# Mutating an antibody Fv against ADP-ribosylation factor-like protein 1

Target, ADP-ribosylation factor-like protein 1 from Protostomia: MKVLLVDEYRSVVGGFNTRAGVYSYFKSLFGYREMRILILGLDGAGKTTILYRLQVGEVVTTIPTIGFNVEQVTYKNLTFQVWDLGGQTSIRPYWRCYYSNTDAIIYVVDSSDRDRIGISKEELLAMLKEEELRDAILVILANKQDMKNCMSVAEVHRALGLENLKDRTFQIFKTSAKEGEGLNDSMDWLSNALQSKL

Starting Fv: VH: EVQLVESGGGLVKPGGSLKLSCAASGFDFSRYGMSWVRQSPEKRLEWVAEVYGTQGLKYYPDTLTGRFTISRDNAKNTLYLEMTSLRSEDTAMYYCASYIGYEDYWGQGTLVTVSA VL: DIVMTQSPSSLAVSVGEKVTMSCRSSQSLLIKGKNINLLAWFQQKPGQSPKMLIYWASTRASGVPDRFTGSGSGTDFTLTISSVQAEDLAVYYCKQSLDDETFGGGTKLEIK

In silico complex, binder last:
């Protein structure tokens, strides 16, 4: 993944010297408290586009590891870390290095990809069994809702088996990272859920 | 109760160096950012540095880059400010501070005087 | 950097009088869509460190008497003390936190 420079970031989101995105909002609610948020899902779900749309930071850092890369954006008290789920089972124990002190998980699903929704369910459920992630707030983004004949939010909810989750704070949102729809609502909900947890 | 106690201030000559410390207690130090704010003899307040705990990311105002280094030791609950190439305009009371929830916390300050 | 300008630089009033002081920023401090201004007011009494009175332009910090009122939005902000008390002798600072934090020059309040 390409390192995002400040000028490229500002050009992509159409503003100069703008840091009024998620950072300003989280700063208004949490002060100096450290917040770690994971953005996870299968490859191609739109995680990188979502990361850019959130306007969190000035530099995207790629952290190479054995068998996968972690993309990280950190600005002051906010850290976002992104990697693809799936792949070889032998690398999954190394993911645990990144689970500690996680405040929230943004789980991104390609709503147009009916063929892999079952795999996406399996990865979600396996991740939620991790002890380090027990108390993390979960936001599910049914992404790519701009695609024709995509699964509805209700279909994604059912396909992921979300009705069986208990003792976890979560919500699902319809989003289109391409069109920028739904992200503000999901971040508003996430911020409120994190504030209540504190 | 949250407590912040600065130390290490004193008299130094121009061009000299000084390292300030801030001992923190009463909160989970590693989970919060920390800052240094200075106050000139003219009572002007100026943010001079901040550092975040998990990855040690450091931030400085554009006007002060290069001479000051903020750091922290989470095992000792201690914040540091290393100042080099000191100038007379660096004479100030130096406070460490944090914002925990919606409450600000400041130490009592430590005086740095830069004079020939 | 966002420049913060306070006025007046000083004033003197009698106990019980109403005081207003202003703070202007070079850029809007309003978070788009949230109606939150990242502007805080601080009080510094003689010999003490600063202490936050107001955050989000108008929300009183814990334990701050209700005679202190913050108002304004965008670039223009006001701190009002409705009935000044002797213990309000201090310098008052505004600070923005939308970007790298910057403080105003302060308003010194003296009691006649």
């Amino acid at each position: 993944m390409k390192v995002l420079l400040v000028d490229e970031y500002r050009s992509v989101v159409g503003g100069f010297n703008t840091r009024a995105g998620v950072y300003s909002y989280f700063k208004s609610l949490f002060g100096y408290r450290e917040m770690r948020i994971l953005i996870l899902g299968l490859d191609g779900a739109g995680k990188t586009t979502i990361l850019y749309r959130l306007q969190v930071g000035e530099v995207v850092t790629t952290i190479p590891t054995i068998g996968f890369n972690v993309e990280q954006v950190t600005y002051k008290n906010l850290t976002f870390q992104v990697w693809d789920l799936g792949g070889q089972t032998s690398i999954r124990p190394y993911w645990r290095c990144y689970y500690s002190n996680t405040d929230a998980i943004i789980y991104v699903v390609d709503s147009s990809d009916r063929d892999r929704i079952g795999i996406s369910k399996e990865e979600l459920l396996a991740m939620l069994k991790e002890e380090e992630l027990r108390d993390a707030i979960l936001v599910i983004l049914a992404n790519k809702q701009d695609m024709k004949n995509c699964m509805s939010v209700a279909e994604v909810h059912r396909a992921l088996g979300l009705e069986n989750l208990k003792d976890r704070t979560f919500q699902i949102f319809k989003t289109s990272a391409k069109e920028g729809e739904g992200l503000n609502d999901s971040m508003d909900w996430l911020s409120n859920a994190l504030q209540s947890k504190l | 109760e949250v407590q912040l106690v600065e130390s290490g201030g004193g008299l130094v000559k121009p061009g000299g160096s000084l390292k300030l410390s801030c001992a923190a207690s009463g909160f989970d130090f590693s989970r919060y950012g920390m800052s240094w704010v200075r106050q000139s003899p003219e009572k002007r307040l100026e943010w001079v540095a901040e550092v975040y705990g998990t990855q040690g990311l450091k931030y400085y105002p554009d006007t002060l880059t290069g001479r000051f280094t903020i750091s922290r030791d989470n095992a000792k609950n201690t914040l540091y400010l290393e100042m080099t190439s000191l100038r007379s305009e660096d004479t100030a009371m130096y406070y460490c501070a944090s914002y925990i929830g919606y409450e600000d916390y400041w130490g009592q300050g430590t005086l740095v005087t830069v004079s020939a | 950097d966002i420049v913060m300008t306070q006025s007046p630089s000083s004033l003197a009033v009698s106990v019980g009088e109403k005081v207003t002081m202003s703070c202007r920023s070079s850029q809007s401090l309003l978070i788009k869509g949230k109606n939150i201004n990242l502007l805080a007011w601080f009080q510094q009494k003689p010999g003490q460190s600063p202490k936050m009175l107001i955050y989000w332009a108008s929300t009183r910090a814990s334990g701050v008497p209700d005679r202190f009122t913050g108002s304004g939005s965008g670039t223009d902000f006001t701190l009002t003390i409705s009935s000044v008390q002797a213990e309000d002798l201090a310098v008052y600072y505004c600070k923005q936190s939308l970007d790298d934090e910057t403080f105003g020059g302060g308003t010194k309040l003296e009691i006649k």

Residues are numbered sequentially along each chain, and antibody residues carry VH or VL. All structures and binding outcomes came from computational prediction, not measurement.

The site centred on the target's Gly31–Glu34 loop, held by the VH CDRs. VH CDR-H2 also reached a strand and loop around target Thr74–Asn77, where Lys76 formed salt bridges with VH Glu50 and VL Asp100. The VL lay along the helix bearing Ser24–Leu29 and touched Asp188 on another helix. Each mutant was compared with the template, the best design up to that point.

## VH Tyr32Val/VH Tyr52Phe/VL Ile31Phe

This mutant was predicted to destabilize the complex greatly. In the template, VH Tyr32 rested against target Arg33, VH Tyr52 against Glu34, Lys76 and Asn77, and VL Ile31 against Ser24 and Tyr25. No reliable binding mode emerged, so the mutations could not be judged separately.

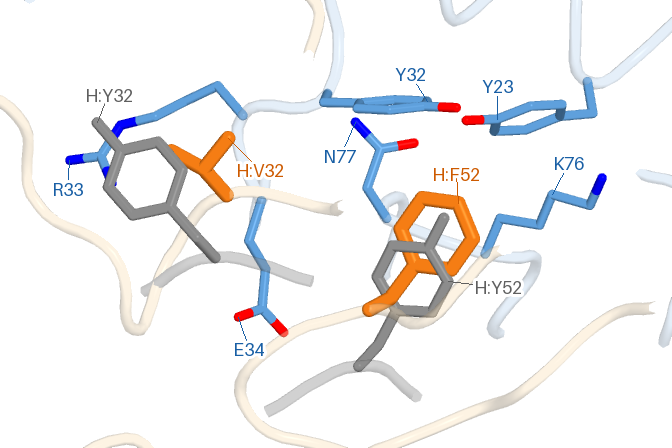
VH Tyr52Phe and VH Tyr32Val near target Tyr32, Arg33, Glu34 and Lys76, with old side chains gray, new ones orange and target residues blue. Only one of the repeated predictions is pictured each time, with dashes for its possible hydrogen bonds; the discussion ignores those that don't recur across predictions.

## VH Tyr59Arg/VL Asp100Gln

A large destabilization was predicted, with no dependable pose. VH Tyr59 had lain against target Tyr75 and Lys76 and hydrogen-bonded to the Lys76 backbone, while VL Asp100 paired with that lysine's charge. Removing an acid and adding a base beside a lysine was probably unfavorable.

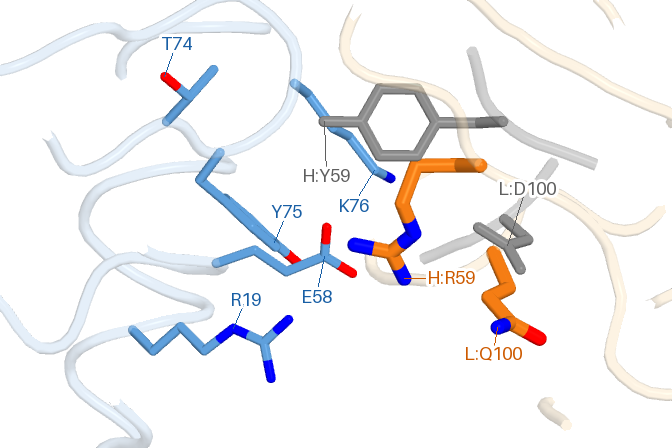
VH Tyr59Arg and VL Asp100Gln near target Tyr75 and Lys76.

## VH Tyr99Leu/VL Leu38Tyr

These mutations were predicted to destabilize the complex. VH Tyr99 had met target Tyr32 through packing and a backbone hydrogen bond, and VL Leu38 had touched Ser28. Lost aromatic packing or crowding at the helix could have been responsible, but the mutant's placement was too uncertain to tell.

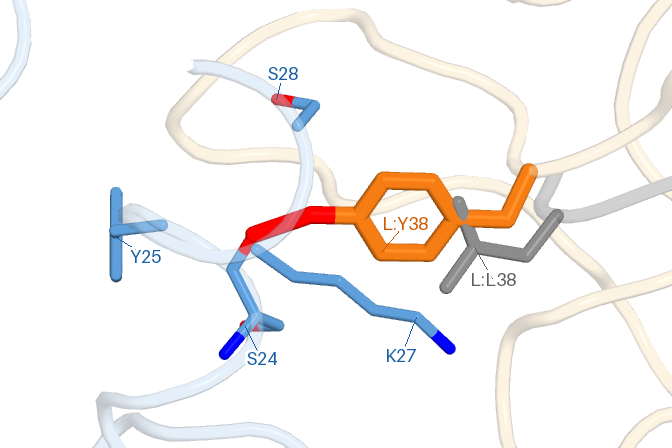
VL Leu38Tyr near target Ser24, Tyr25, Lys27 and Ser28.

## VL Lys34Pro

Proline here was predicted to destabilize the complex and gave no trustworthy pose. The lysine had lain against target Tyr25 and formed a salt bridge with Asp188. Proline cannot supply that charge and may also have distorted CDR-L1.

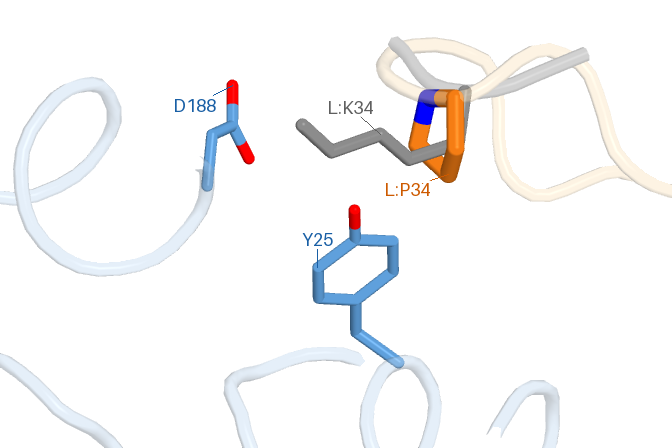
VL Lys34Pro laid onto the template's pose, near target Tyr25 and Asp188.

## VL Gly33Ala

The added methyl group was predicted to stabilize the complex, and this mutant became the template. Glycine had made no consistent contact, whereas alanine settled against target Tyr25. Neighboring VL Lys34 gained hydrogen bonds to Ser191 and Asn192, suggesting a better-seated loop. This apparently outweighed the loss of VL Trp56 packing with Ser28 and Leu29, and of the VH Tyr102 bond to the Leu29 backbone.

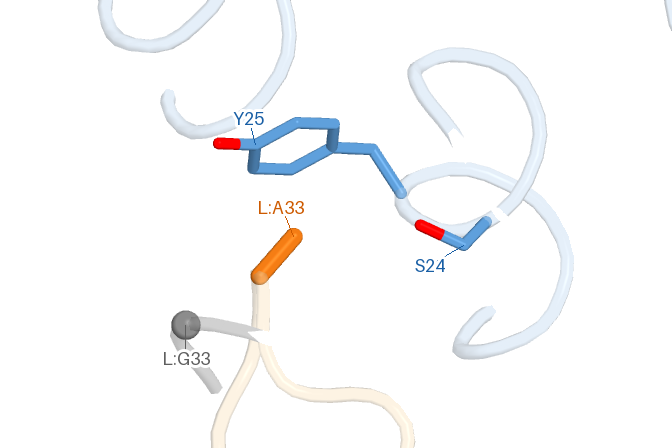
VL Gly33Ala near target Ser24 and Tyr25.

## VL Ile31Tyr/VL Trp56Leu

The prediction was a strongly destabilized complex without a credible pose. VL Ile31 had contacted target Ser24, while VL Trp56 only grazed Ser28, Phe30 and Gln195. As in the first mutant, an aromatic ring at VL 31 may have been too bulky, though neither case isolated it.

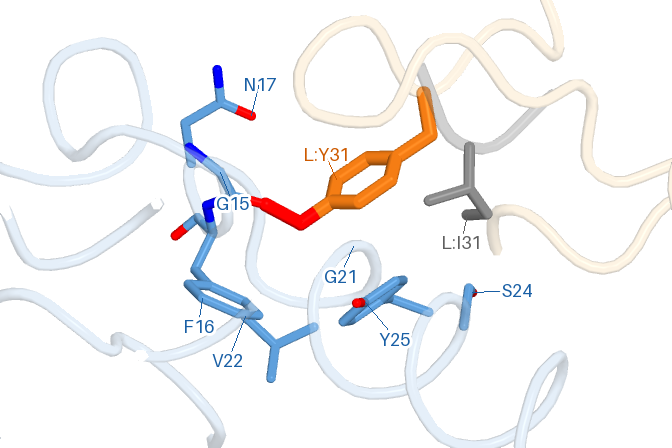
VL Ile31Tyr near target Phe16, Ser24 and Tyr25.

## VH Tyr99Phe/VL Asp99Glu

Though conservative, this pair was predicted to destabilize the complex. VH Phe99 stayed against target Gly31 and Tyr32 but lost the Phe30 contact and the backbone bond to Tyr32. VL 99 went from brushing Lys76 to brushing Lys27. Elsewhere, VL Lys34 lost its bond to Ser191 while contacts with Tyr25 and Leu29 returned, leaving no clear cause.

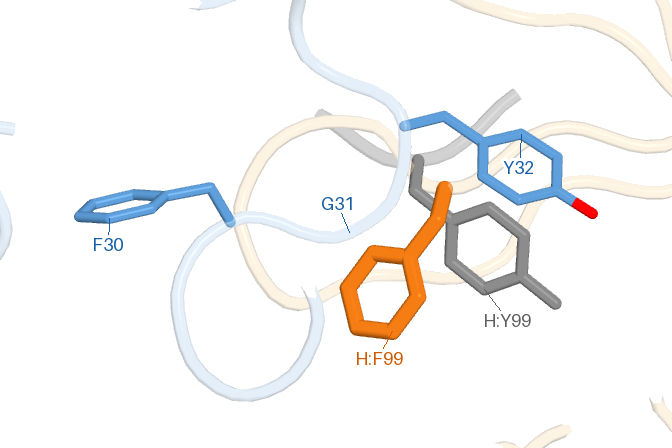
VH Tyr99Phe near target Phe30, Gly31 and Tyr32.

## VH Ser30Asn/VH Tyr32Arg

This pair was predicted to destabilize the complex severely, and its pose was unresolved. VH Ser30 had scarcely reached target Glu34. Arginine at VH 32 replaced a ring lying against Arg33, so charge repulsion was a plausible contributor.

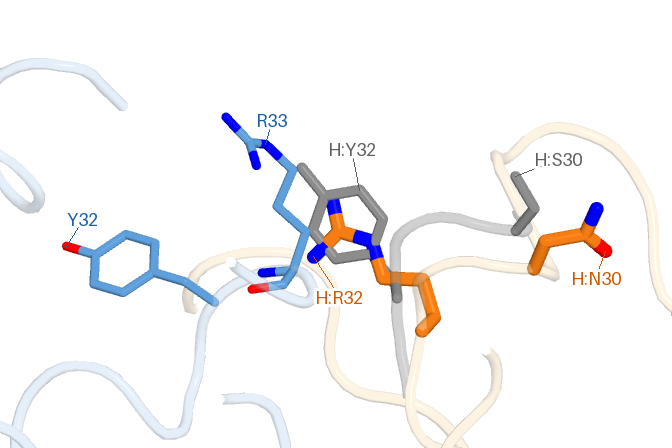
VH Tyr32Arg and VH Ser30Asn near target Tyr32 and Arg33.

## VH Tyr32Thr/VH Gly53Ser

Stabilization was predicted, and the mutant became the template. VH Thr32 contacted target Tyr32 instead of Arg33. VH Ser53 kept the backbone hydrogen bond to Glu34, and VH Tyr52 regained packing against that glutamate. Serine may have steadied CDR-H2, but its effect was not separated from the threonine's.

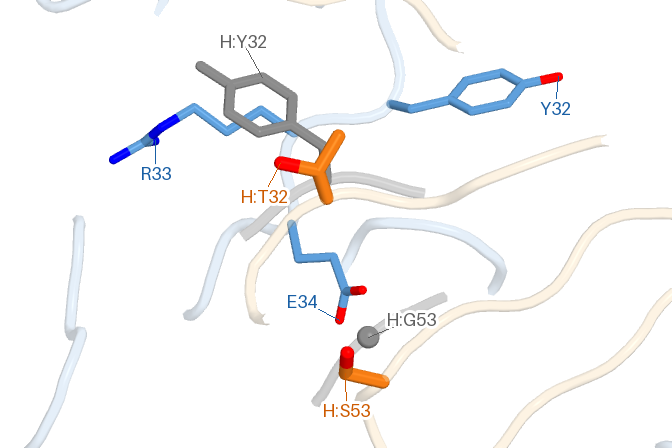
VH Tyr32Thr and VH Gly53Ser near target Tyr32, Arg33 and Glu34.

## VH Leu57Asn

Predicted stability was essentially unchanged, so the template stayed. Leucine's packing with target Thr74 gave way to a hydrogen bond from asparagine to the Lys76 backbone, apparently an even trade. VH Glu50 and VH Gln55 gained packing, while VH Asp62 came near the like-charged target Asp7.

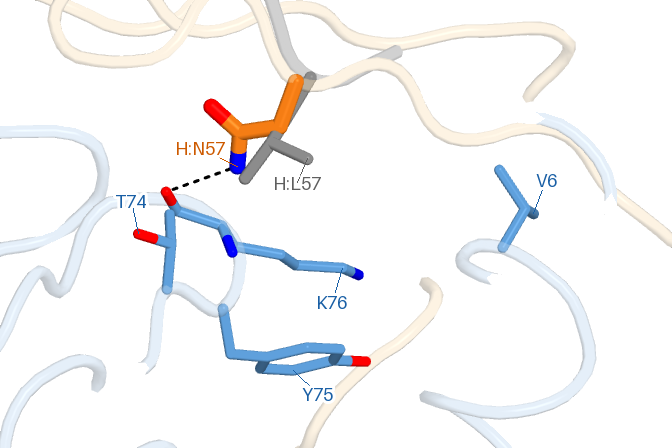
VH Leu57Asn near target Thr74, Tyr75 and Lys76.

## VH Tyr102Trp

The larger ring was predicted to destabilize the complex. Tyrosine had lain against target Phe30 and Leu198, whereas tryptophan sat against Ser28 and Leu29. It seemingly could not occupy the same hydrophobic spot.

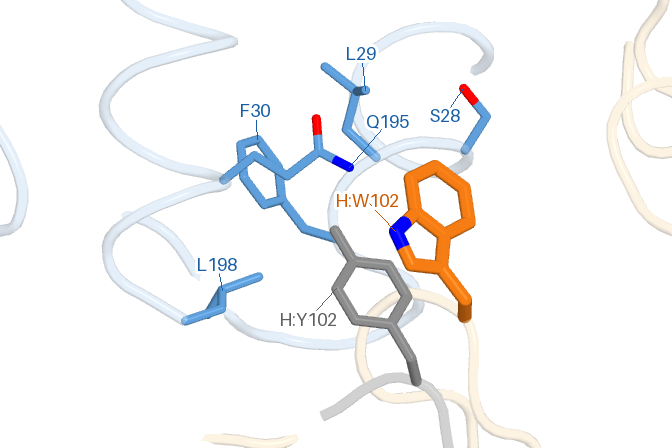
VH Tyr102Trp near target Ser28, Leu29, Phe30 and Leu198.

## VH Thr32Tyr/VH Gln55Arg/VL Leu38Asn

This combination was predicted to leave stability about level and was not kept. VH Tyr32 returned to target Arg33. VL Asn38 packed against and hydrogen-bonded to Ser28, where leucine had only skimmed Lys27. VH Arg55, however, lost glutamine's hydrogen bonds to Gln72 and Thr74, possibly cancelling those gains.

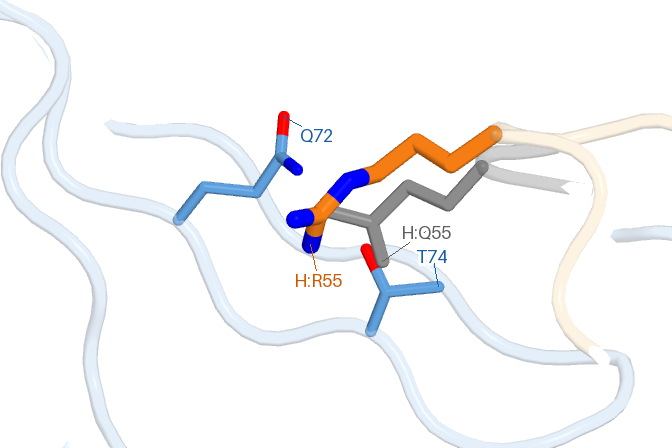
VH Gln55Arg near target Gln72 and Thr74.

## VH Ser53Thr/VH Gln55Ser/VL Leu38Tyr

Marked destabilization was predicted, and the Fv shifted on the target. VH Thr53 lost the backbone bond to target Glu34, and VH Ser55 touched Thr74 without glutamine's hydrogen bonds. VL Tyr38 bonded to Ser28 and the Ser24 backbone, but these gains evidently did not make up for the loosened CDR-H2.

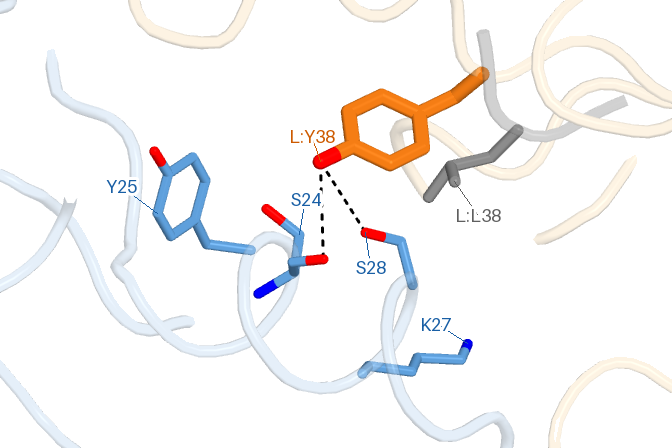
VL Leu38Tyr near target Ser24, Lys27 and Ser28.

## VH Thr32Tyr/VH Leu57Asn/VL Leu38Asn

Together these were predicted to stabilize the complex, giving a new template. VH Tyr32 again met target Arg33 and VL Asn38 bonded to Ser28, while VH Asn57 retained little of leucine's contact with Thr74. Target Tyr32 gained a hydrogen bond from VH Ser35 and packing from VH Tyr52. Unlike the earlier mutant with VH Tyr32 and VL Asn38, this one kept VH Gln55 and carried VH Asn57. Since Asn57 alone had been neutral, keeping the glutamine may have mattered more.

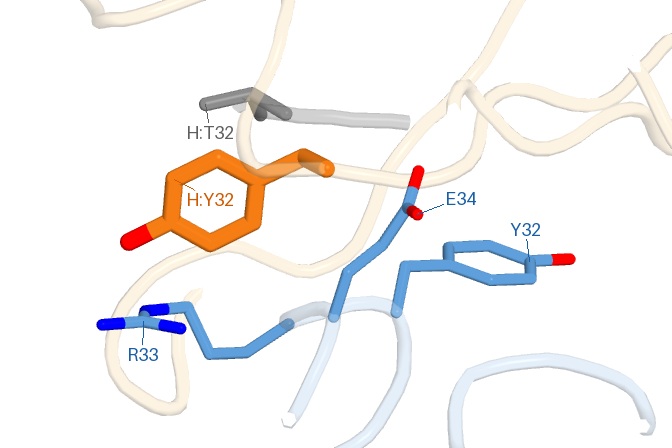
VH Thr32Tyr near target Tyr32, Arg33 and Glu34.

## VH Tyr32Phe/VH Tyr52Arg/VL Ser97Arg

These mutations were predicted to destabilize the complex. VH Phe32 preserved the target Arg33 contact, and VL 97 remained marginal to Lys27. VH Arg52 touched Lys76 and bonded to its backbone but gave up tyrosine's packing with Tyr32, Glu34 and Asn77. VH Glu50 lost its bond to target Tyr32, and VH Ser53 and VH Thr54 their backbone bonds to Glu34. Despite a new salt bridge from VH Arg31 to Glu34, this suggested that the ring at VH 52 had organized the region.

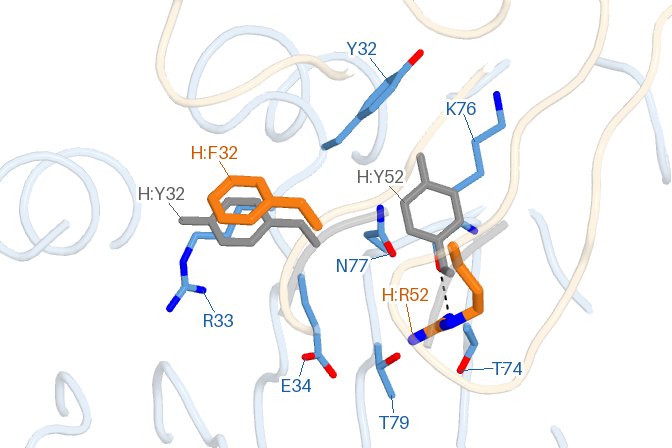
VH Tyr52Arg and VH Tyr32Phe near target Tyr32, Arg33, Glu34 and Lys76.

## The resulting design

The best design overall carried VH Gly53Ser/VH Leu57Asn/VL Gly33Ala/VL Leu38Asn, with VH 32 back to tyrosine. It was predicted to form a far more stable complex than the start, with a confidently modelled interface.

Final Fv: VH: EVQLVESGGGLVKPGGSLKLSCAASGFDFSRYGMSWVRQSPEKRLEWVAEVYSTQGNKYYPDTLTGRFTISRDNAKNTLYLEMTSLRSEDTAMYYCASYIGYEDYWGQGTLVTVSA VL: DIVMTQSPSSLAVSVGEKVTMSCRSSQSLLIKAKNINNLAWFQQKPGQSPKMLIYWASTRASGVPDRFTGSGSGTDFTLTISSVQAEDLAVYYCKQSLDDETFGGGTKLEIK

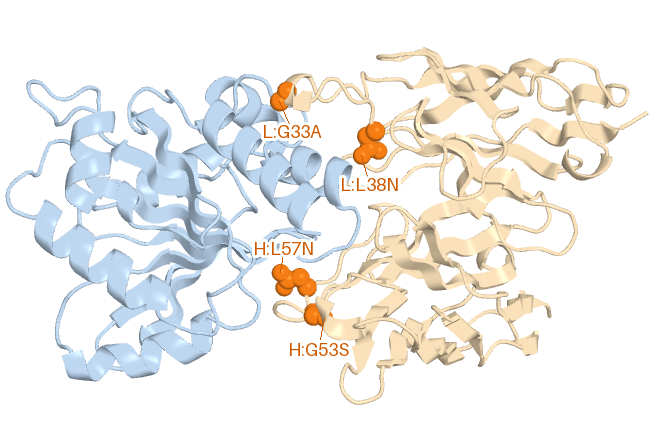
The whole final complex, with the target pale blue, the Fv pale orange and side chains differing from the start as orange spheres.

## What the predictions favored

At the target's Tyr32–Glu34 loop, the predictions favored tyrosines at VH 52 and 99 for packing, and small polar residues at VH 35, 53 and 54 for hydrogen bonding. VH 32 accepted tyrosine or threonine. Target Lys76 suited acids at VH 50, VL 99 and VL 100, with VH Tyr59 alongside. Glutamine at VH 55 supplied a bond to Gln72.

Along the helices, they favored alanine at VL 33 against Tyr25, lysine at VL 34 for Asp188, asparagine at VL 38 for Ser28, and tyrosine at VH 102.

Proline at VL 34 and tryptophan at VH 102 were each disfavored alone. Evidence from combined mutations also argued, less firmly, against arginine near target Arg33 or Lys76, aromatic rings at VL 31 or 38, and changes that cost CDR-H2 its hydrogen bonds to Glu34.